# A nanobody against a DUF1877 family protein

The target, a DUF1877 family protein from Micromonosporaceae (possibly one domain of it): MGVLYDYFRTGDEEAVAKLMAATDGGPVVREGGSPLVDALDAKGIDPSVVLGKVVSFALDVPWTAGLVGERLVWPDGPGPDPEYEGPWVAALSDRARDALAGVTDDQLPGLADRWSRIEELSHYSDMQPGAMLSVLHEFVGLARRARANAESLYCWICL

The starting nanobody: QVQLVESGGGLVQAGDSLTLSCAASGRTFDVPTTGWFRQHPGKEREFVASIGKLFGLTYYADSVKGRFTISRDDVKNMVYLQMNSLKPEDTAVYYCAASKGAKLLLREDDADYWGQGTQVTVSS

Backbone model:
């Protein structure tokens, strides 16, 4: 079973908690149903490394761990449960949102080409032409809508 | 396939510090949890500490909490165990282990990959 990542925009951590209650812990993107929130199913694209690398390209900085500022926001509680295996929701920083939102249409093909070539994607040897361009375009759109509404980006994660 | 190679073991005196290293190679993005076990002579391997790729969360056995610190370097694919205030009771073979599961409290059969082990001996 592959690793699931649903990216979404919403107002704050209280809204995240309400969404998790409404979905019984996700997934956020549901097959066959009306979406509860503006969301993107980005299977295999983790926030720290795979998304973080295209964010680093957009910012023209070296990738580092924590570049997208991912922070655990759900489940909440007084400390880590060492037996818990997910799912989780991470908040992404405003810097990461703004980096994605600021990508222009002219930049998309070049960034997508660089993104398709990162080491973490190298074992997907049969990638469709333009697949990463389509995915990046969806991320940029989601980020633009989040910024326009003074919202953050979040990632629901199930390993 | 993930390969794990430990280093940094040796002979030290009680109260000393020692850092163990675990170098990981192969399909390392498929293993969200890495940790350390140790095996005292004549006993089963016991959990020492773990670190998750998500959020850098850590978990420690009670016997080492406050004295040992686990950390990682994602660029180098390294996991470290900093062992401070070592006691003779810490004498063991230390093994690096990695799991395809996200659980921080690892049992021996949760670990999918193991290193060869490195000996730590703490003399009084």
């Amino acid at each position: 079973m592959g690793v699931l990542y649903d990216y979404f925009r919403t107002g704050d951590e209280e809204a995240v908690a309400k969404l998790m209650a409404a979905t019984d812990g996700g997934p956020v993107v549901r097959e066959g149903g009306s979406p509860l929130v503006d969301a993107l199913d980005a299977k295999g694209i983790d926030p720290s490394v795979v998304l973080g690398k295209v964010v680093s390209f957009a910012l023209d900085v070296p990738w580092t761990a924590g570049l997208v500022g991912e922070r655990l926001v759900w489940p909440d509680g007084p400390g880590p449960d060492p037996e818990y295996e997910g799912p989780w929701v991470a908040a992404l920083s405003d810097r990461a949102r703004d980096a994605l939102a600021g990508v222009t249409d002219d930049q998309l093909p070049g960034l997508a080409d660089r993104w398709s070539r990162i080491e973490e994607l190298s074992h997907y040897s049969d990638m469709q032409p333009g697949a990463m361009l389509s995915v990046l375009h969806e991320f940029v759109g989601l980020a633009r809508r989040a910024r326009a509404n003074a919202e953050s980006l979040y990632c629901w994660i199930c390993l | 396939q993930v390969q794990l190679v430990e280093s940094g073991g040796g002979l030290v005196q009680a109260g000393d510090s020692l850092t163990l290293s675990c170098a990981a190679s192969g399909r390392t993005f498929d293993v969200p949890t890495t940790g350390w076990f140790r095996q005292h002579p004549g006993k089963e391997r016991e959990f020492v500490a773990s670190i998750g790729k998500l959020f850098g969360l850590t978990y420690y056995a009670d016997s080492v909490k406050g004295r040992f610190t686990i950390s990682r370097d994602d660029v180098k694919n390294m996991v470290y165990l900093q062992m401070n205030s070592l006691k003779p009771e810490d004498t063991a073979v230390y093994y690096c282990a990695a799991s395809k599961g996200a659980k921080l409290l690892l049992r021996e059969d949760d670990a999918d990959y193991w290193g060869q082990g490195t000996q730590v001996t703490v003399s009084s």

In the starting complex, the nanobody's CDR2 rests against target strands carrying R71, L72, W88, A90 and I157. CDR3 follows the target loop containing P82, E83 and E85, while CDR1 reaches target H123 and L159. Numbering runs sequentially along each chain, without an antibody scheme.

All structures and binding effects here are computed, not measured. Each step makes substitutions in the nanobody and compares the variant with the parent sequence, the best design so far.

## CDR2 and the target's strands

Is L54I/L105P good or bad for binding?

Prediction: Very bad. In the parent sequence, L54 in CDR2 lies against target W88 and I157, and L105 in CDR3 forms a backbone hydrogen bond with target P82. The variant has no reliable modelled placement. Isoleucine branches closer to the backbone and proline lacks an amide hydrogen, so either could disturb the fit.

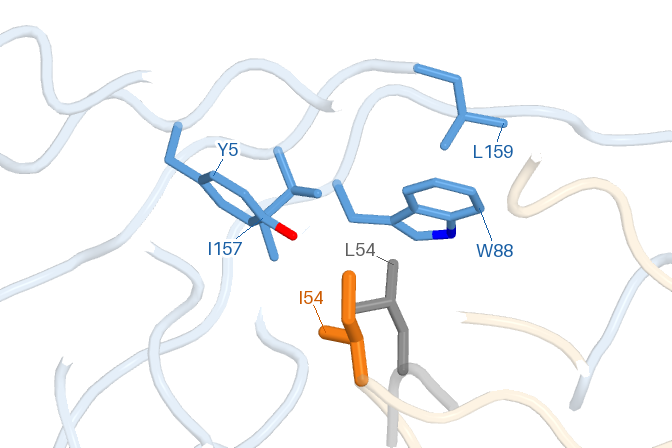
L54I near target Y5, W88, I157 and L159, with the old side chain gray, the new one orange and target residues blue. Each close-up shows one of several predicted models, with close polar atoms joined by dashes; only those that persist from model to model count as bonds in the text.

What happens to binding with F55M/A102V?

Prediction: It gets much weaker. F55 in CDR2 nestles among target R71, L72, W88 and A90, and A102 in CDR3 meets target W88 and L159. The variant finds no convincing pose. Losing the flat ring or crowding the alanine's space could each be responsible.

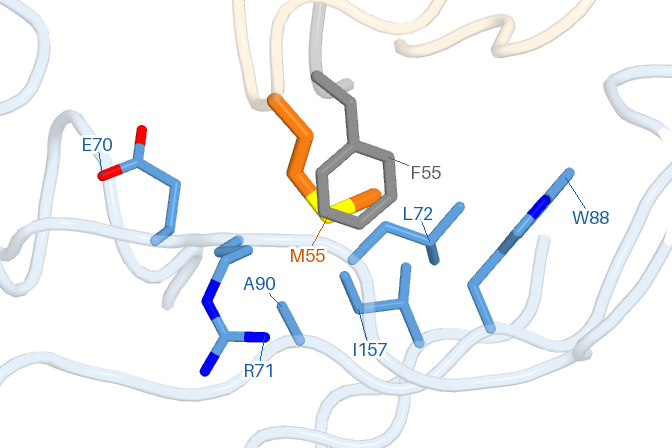
F55M near target R71, L72, W88 and A90.

Is binding preserved in the F55Y/G101K variant?

Prediction: No, it is greatly reduced. G101 in CDR3 only grazes target E85, and the variant's position is too uncertain to show what lysine does there. Tyrosine keeps the ring at 55 but brings a hydroxyl to a largely nonpolar patch, a possible cost that this pair cannot isolate.

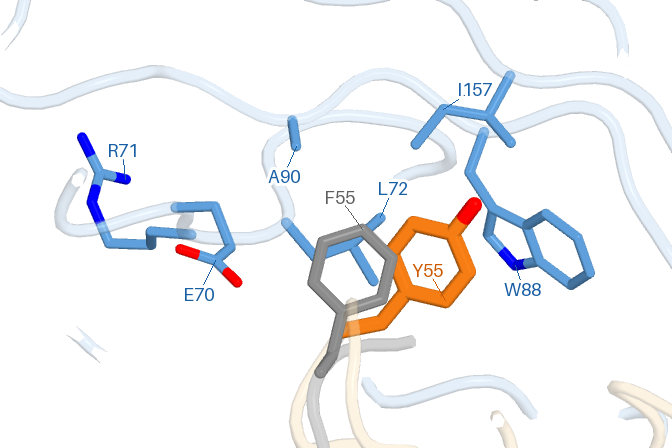
F55Y near target R71, L72, W88 and A90.

## The edges of the contact patch

Would dropping P32A/L104V from the panel mean missing a better binder?

Prediction: No, binding declines. P32 in CDR1 leans on target L159, whereas alanine makes no lasting contact. In CDR3, valine keeps L104's packing and backbone hydrogen bond with target P82. New contacts elsewhere, including a salt bridge from nanobody K103 to target E85, do not compensate. The lost L159 contact is a plausible cause.

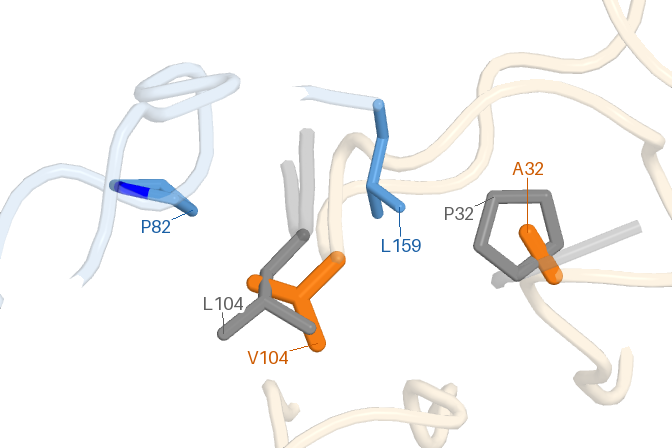
L104V and P32A with target P82 and L159.

What does L54V/K103F do to target engagement?

Prediction: Probably weakens it. The nanobody adopts a different pose. Position 54 leaves target W88 and I157 for A65 and E70, while position 103 in CDR3 leaves target E83 and E85 for Y5, D46, P47 and S48. Shortening the leucine and removing a positive charge beside the glutamates may both undermine the original arrangement.

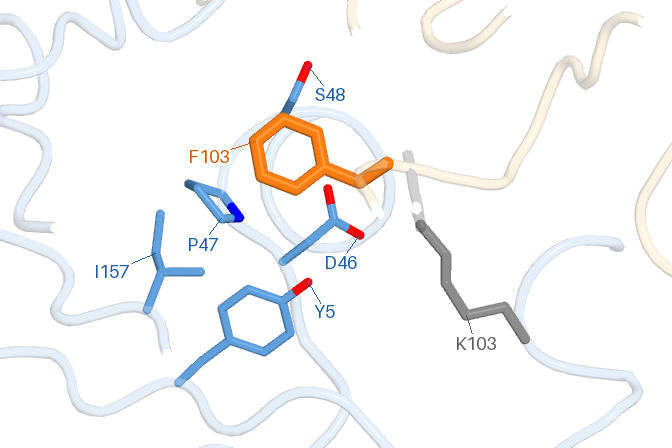
K103F near target Y5, D46, P47 and S48, with the old binder laid onto the new pose.

Is L54M/Y59S good or bad for binding?

Prediction: Very bad. Y59 in CDR2 sits against target P82, and aromatic rings pair well with proline. Serine offers little of that surface, and methionine puts a more flexible chain where L54 meets target W88 and I157. No dependable pose emerges to separate these effects.

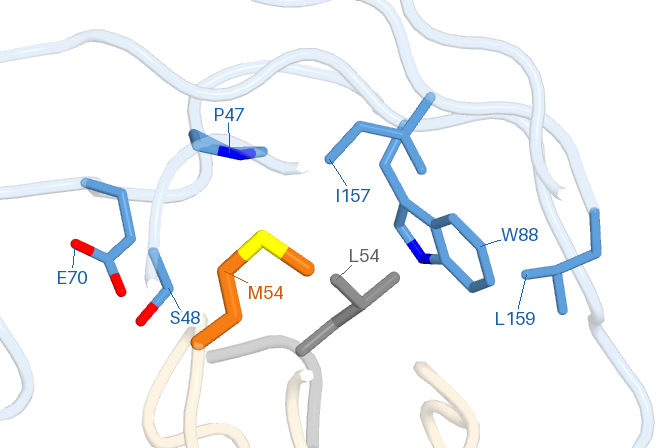
L54M near target W88, I157 and L159.

What happens to binding with F29D/Y59P?

Prediction: It gets much weaker. The variant cannot be placed with confidence. It lacks both the CDR1 ring that F29 lays against target H123 and the Y59 ring on target P82. Aspartate may also be repelled by nearby target E120, and proline may distort CDR2.

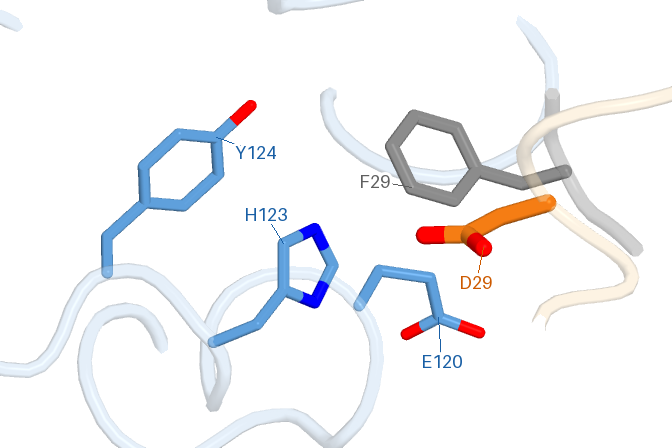
F29D near target E120, H123 and Y124, with the variant laid onto the earlier design's pose.

## The loop around target E85

Is binding preserved in the G101R variant?

Prediction: Preserved and improved. Where glycine only brushes target E85, arginine forms a salt bridge with it. This lone substitution earns the credit, probably through charge pairing. It also suggests that F55Y was the trouble in F55Y/G101K, although lysine is never tried alone. G101R joins the parent sequence.

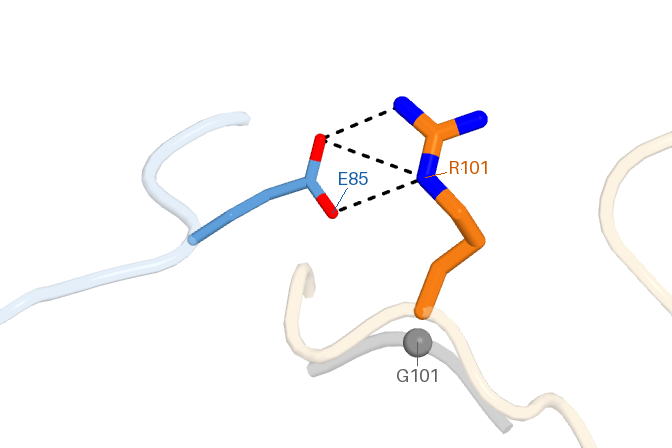
G101R with target E85.

Would dropping D30S/A102L from the panel mean missing a better binder?

Prediction: No, binding declines sharply. D30 in CDR1 has only a glancing contact with target M1, while A102 now fits among target E85, W88 and L159. The variant has no trustworthy pose. Leucine may be too large for that space, though D30S could contribute.

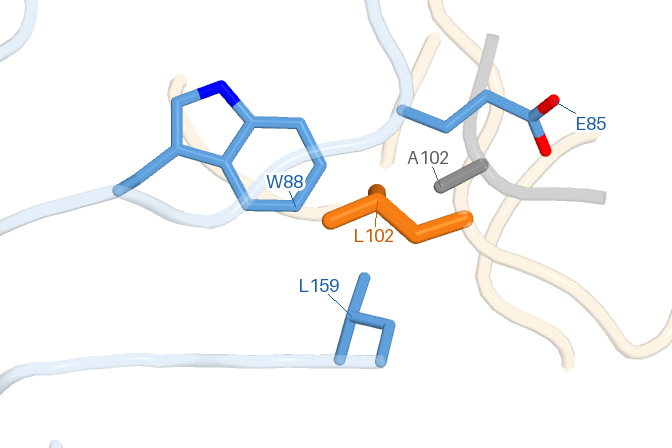
A102L near target E85, W88 and L159, with the variant laid onto the earlier design's pose.

## CDR1 beside target H123

What does F29Y do to target engagement?

Prediction: Probably changes little. F29 rests on target H123, whereas tyrosine only skims target E120 and Y124. The added hydroxyl brings no apparent advantage, and the parent sequence keeps phenylalanine.

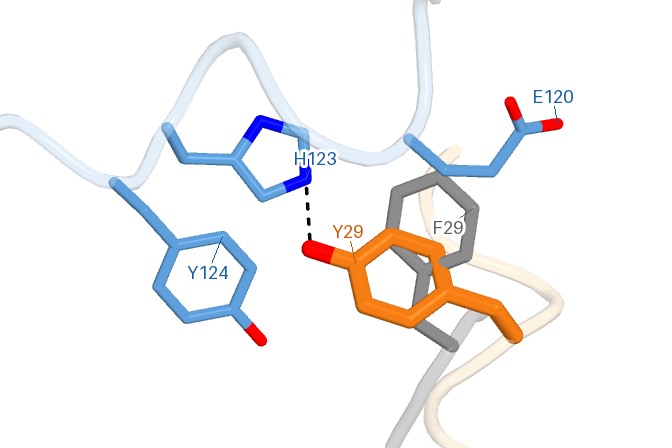
F29Y near target E120, H123 and Y124.

Is F29Y/P32H good or bad for binding?

Prediction: Good. Y29 lies against target H123 as phenylalanine does, and H32 takes over proline's contact with target L159. Since F29Y alone is neutral, the gain points to P32H, at least alongside tyrosine. The partners are unchanged, so the contacts do not explain the improvement. Both substitutions are carried forward.

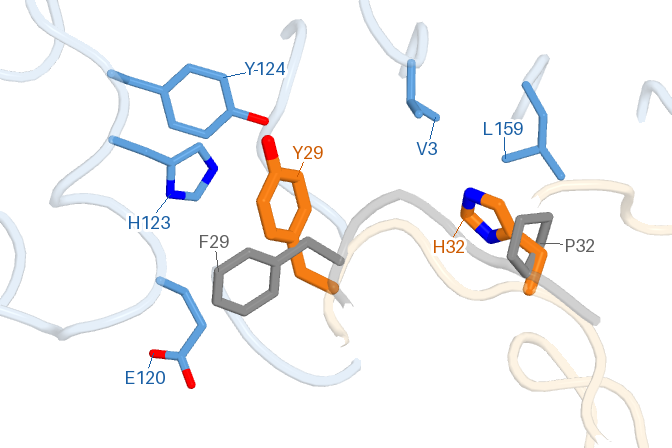
F29Y and P32H near target V3, H123, Y124 and L159.

## The loop around target P82

What happens to binding with A102V/L104F?

Prediction: It gets much weaker. A102 touches target W88 and E85 and hydrogen-bonds to E85 through its backbone, but valine reaches only target L159. F104 still touches target P82 but lacks leucine's backbone hydrogen bond. Nanobody Y29 also slips from target H123 to E120, and H32 from L159 to V3. The extra bulk plausibly pushes CDR3 out of its close fit.

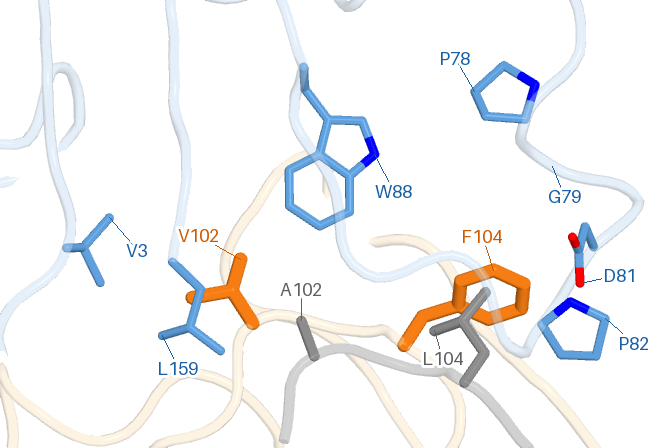
A102V and L104F near target P82, W88 and L159.

Is binding preserved in the L57Y/L105E variant?

Prediction: No, it is greatly reduced. L57 in CDR2 lightly brushes target L72 and P80, while L105 holds target P82 by packing and a backbone hydrogen bond. The variant settles into no credible pose. Glutamate at 105 could repel target E83, and tyrosine could crowd position 57.

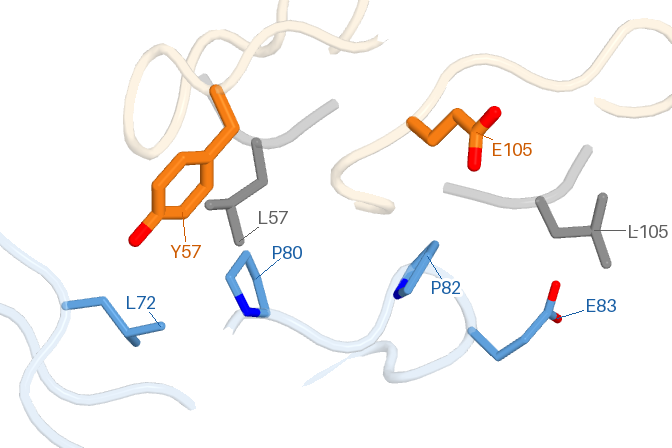
L57Y and L105E near target L72, P80, P82 and E83.

## CDR1 and the target's helices

Would dropping Y29L/L57T from the panel mean missing a better binder?

Prediction: Yes, it binds better. Position 29 moves from target H123 to a patch formed by helix residues V49, V50 and E120 and by Y124, where leucine's branched, nonpolar shape seems to suit the valines. T57 settles against target P80, which leucine only grazes. Nanobody G26 gains a backbone hydrogen bond to target H123, and R27 lies along H123 and Y124.

The gain comes despite losing L54's contact with target L159 and A102's hydrogen bond to target E85. Neither substitution is tried alone, and both enter the parent sequence.

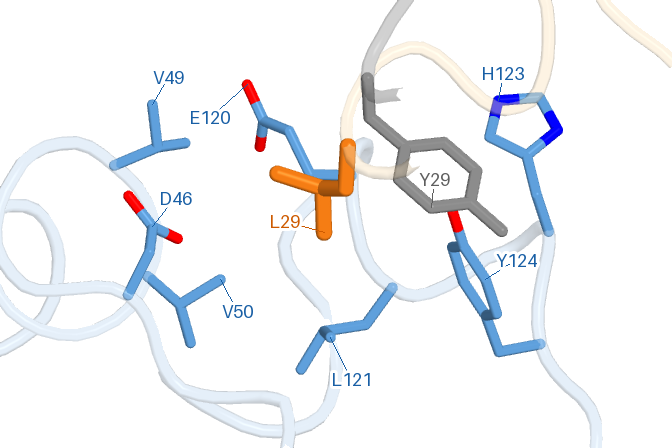
Y29L near target V49, V50, E120, H123 and Y124.

What does G26S/R27H do to target engagement?

Prediction: Probably weakens it. In CDR1, serine loses G26's backbone hydrogen bond to target H123. R27 hydrogen-bonds to the H123 backbone and rests on H123 and Y124, but histidine only skims target E120. Nanobody D30 also loses its hydrogen bond to target Y124, and R101 its packing on E85, though A102 regains its bond to E85. Glycine's flexibility, arginine's reach or both may be needed here.

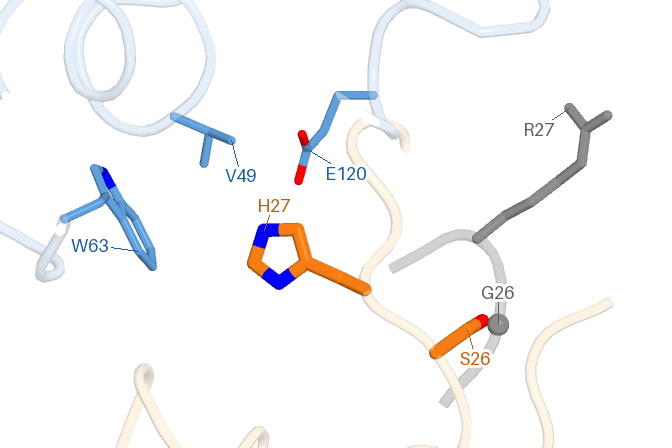
R27H and G26S near target V49, W63 and E120, with the old binder laid onto the new pose.

## The whole interface

Which design is best overall?

It is the Y29L/L57T variant, which differs from the start by F29L/P32H/L57T/G101R: QVQLVESGGGLVQAGDSLTLSCAASGRTLDVHTTGWFRQHPGKEREFVASIGKLFGTTYYADSVKGRFTISRDDVKNMVYLQMNSLKPEDTAVYYCAASKRAKLLLREDDADYWGQGTQVTVSS

Its predicted binding is far better than the start's, and its interface is modelled with confidence. Framework residues take part too, with nanobody D74 against target W63 and A65, and V75 against W63.

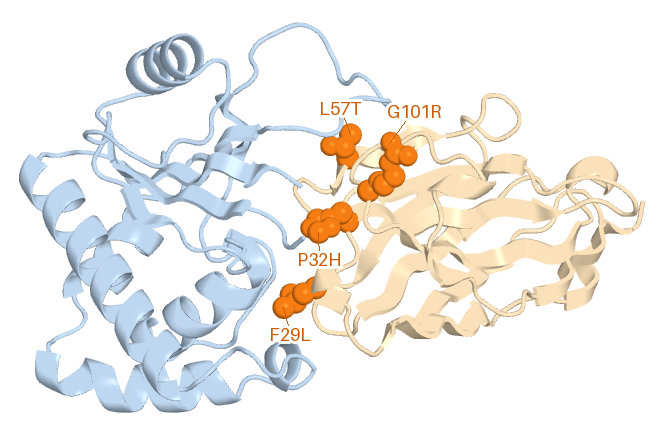
The final complex, with the target pale blue, the binder pale orange and side chains that differ from the start as orange spheres.

What does this target want from a binder?

The predictions favor a snug nonpolar core against the target's strands: leucine at 54, phenylalanine at 55 and a small alanine at 102, all meeting target W88. Along the neighbouring loop, they favor Y59, L104 and L105 on target P82, with both leucines hydrogen-bonded to its backbone, and threonine at 57 on target P80. Target E85 and E83 suit positive side chains, with arginine at 101 the clearest single gain and lysine retained at 103.

In CDR1, the predictions favor leucine at 29 against target V49 and V50, histidine at 32 against L159, and G26, R27 and D30 for hydrogen bonds with target H123 and Y124.

They disfavor extra bulk at 102, replacing 54, 55 or 59, breaking the backbone pairing with P82, and adding acidic side chains near the target's glutamates. These cautions come from paired substitutions, so the blame at any one position remains an inference.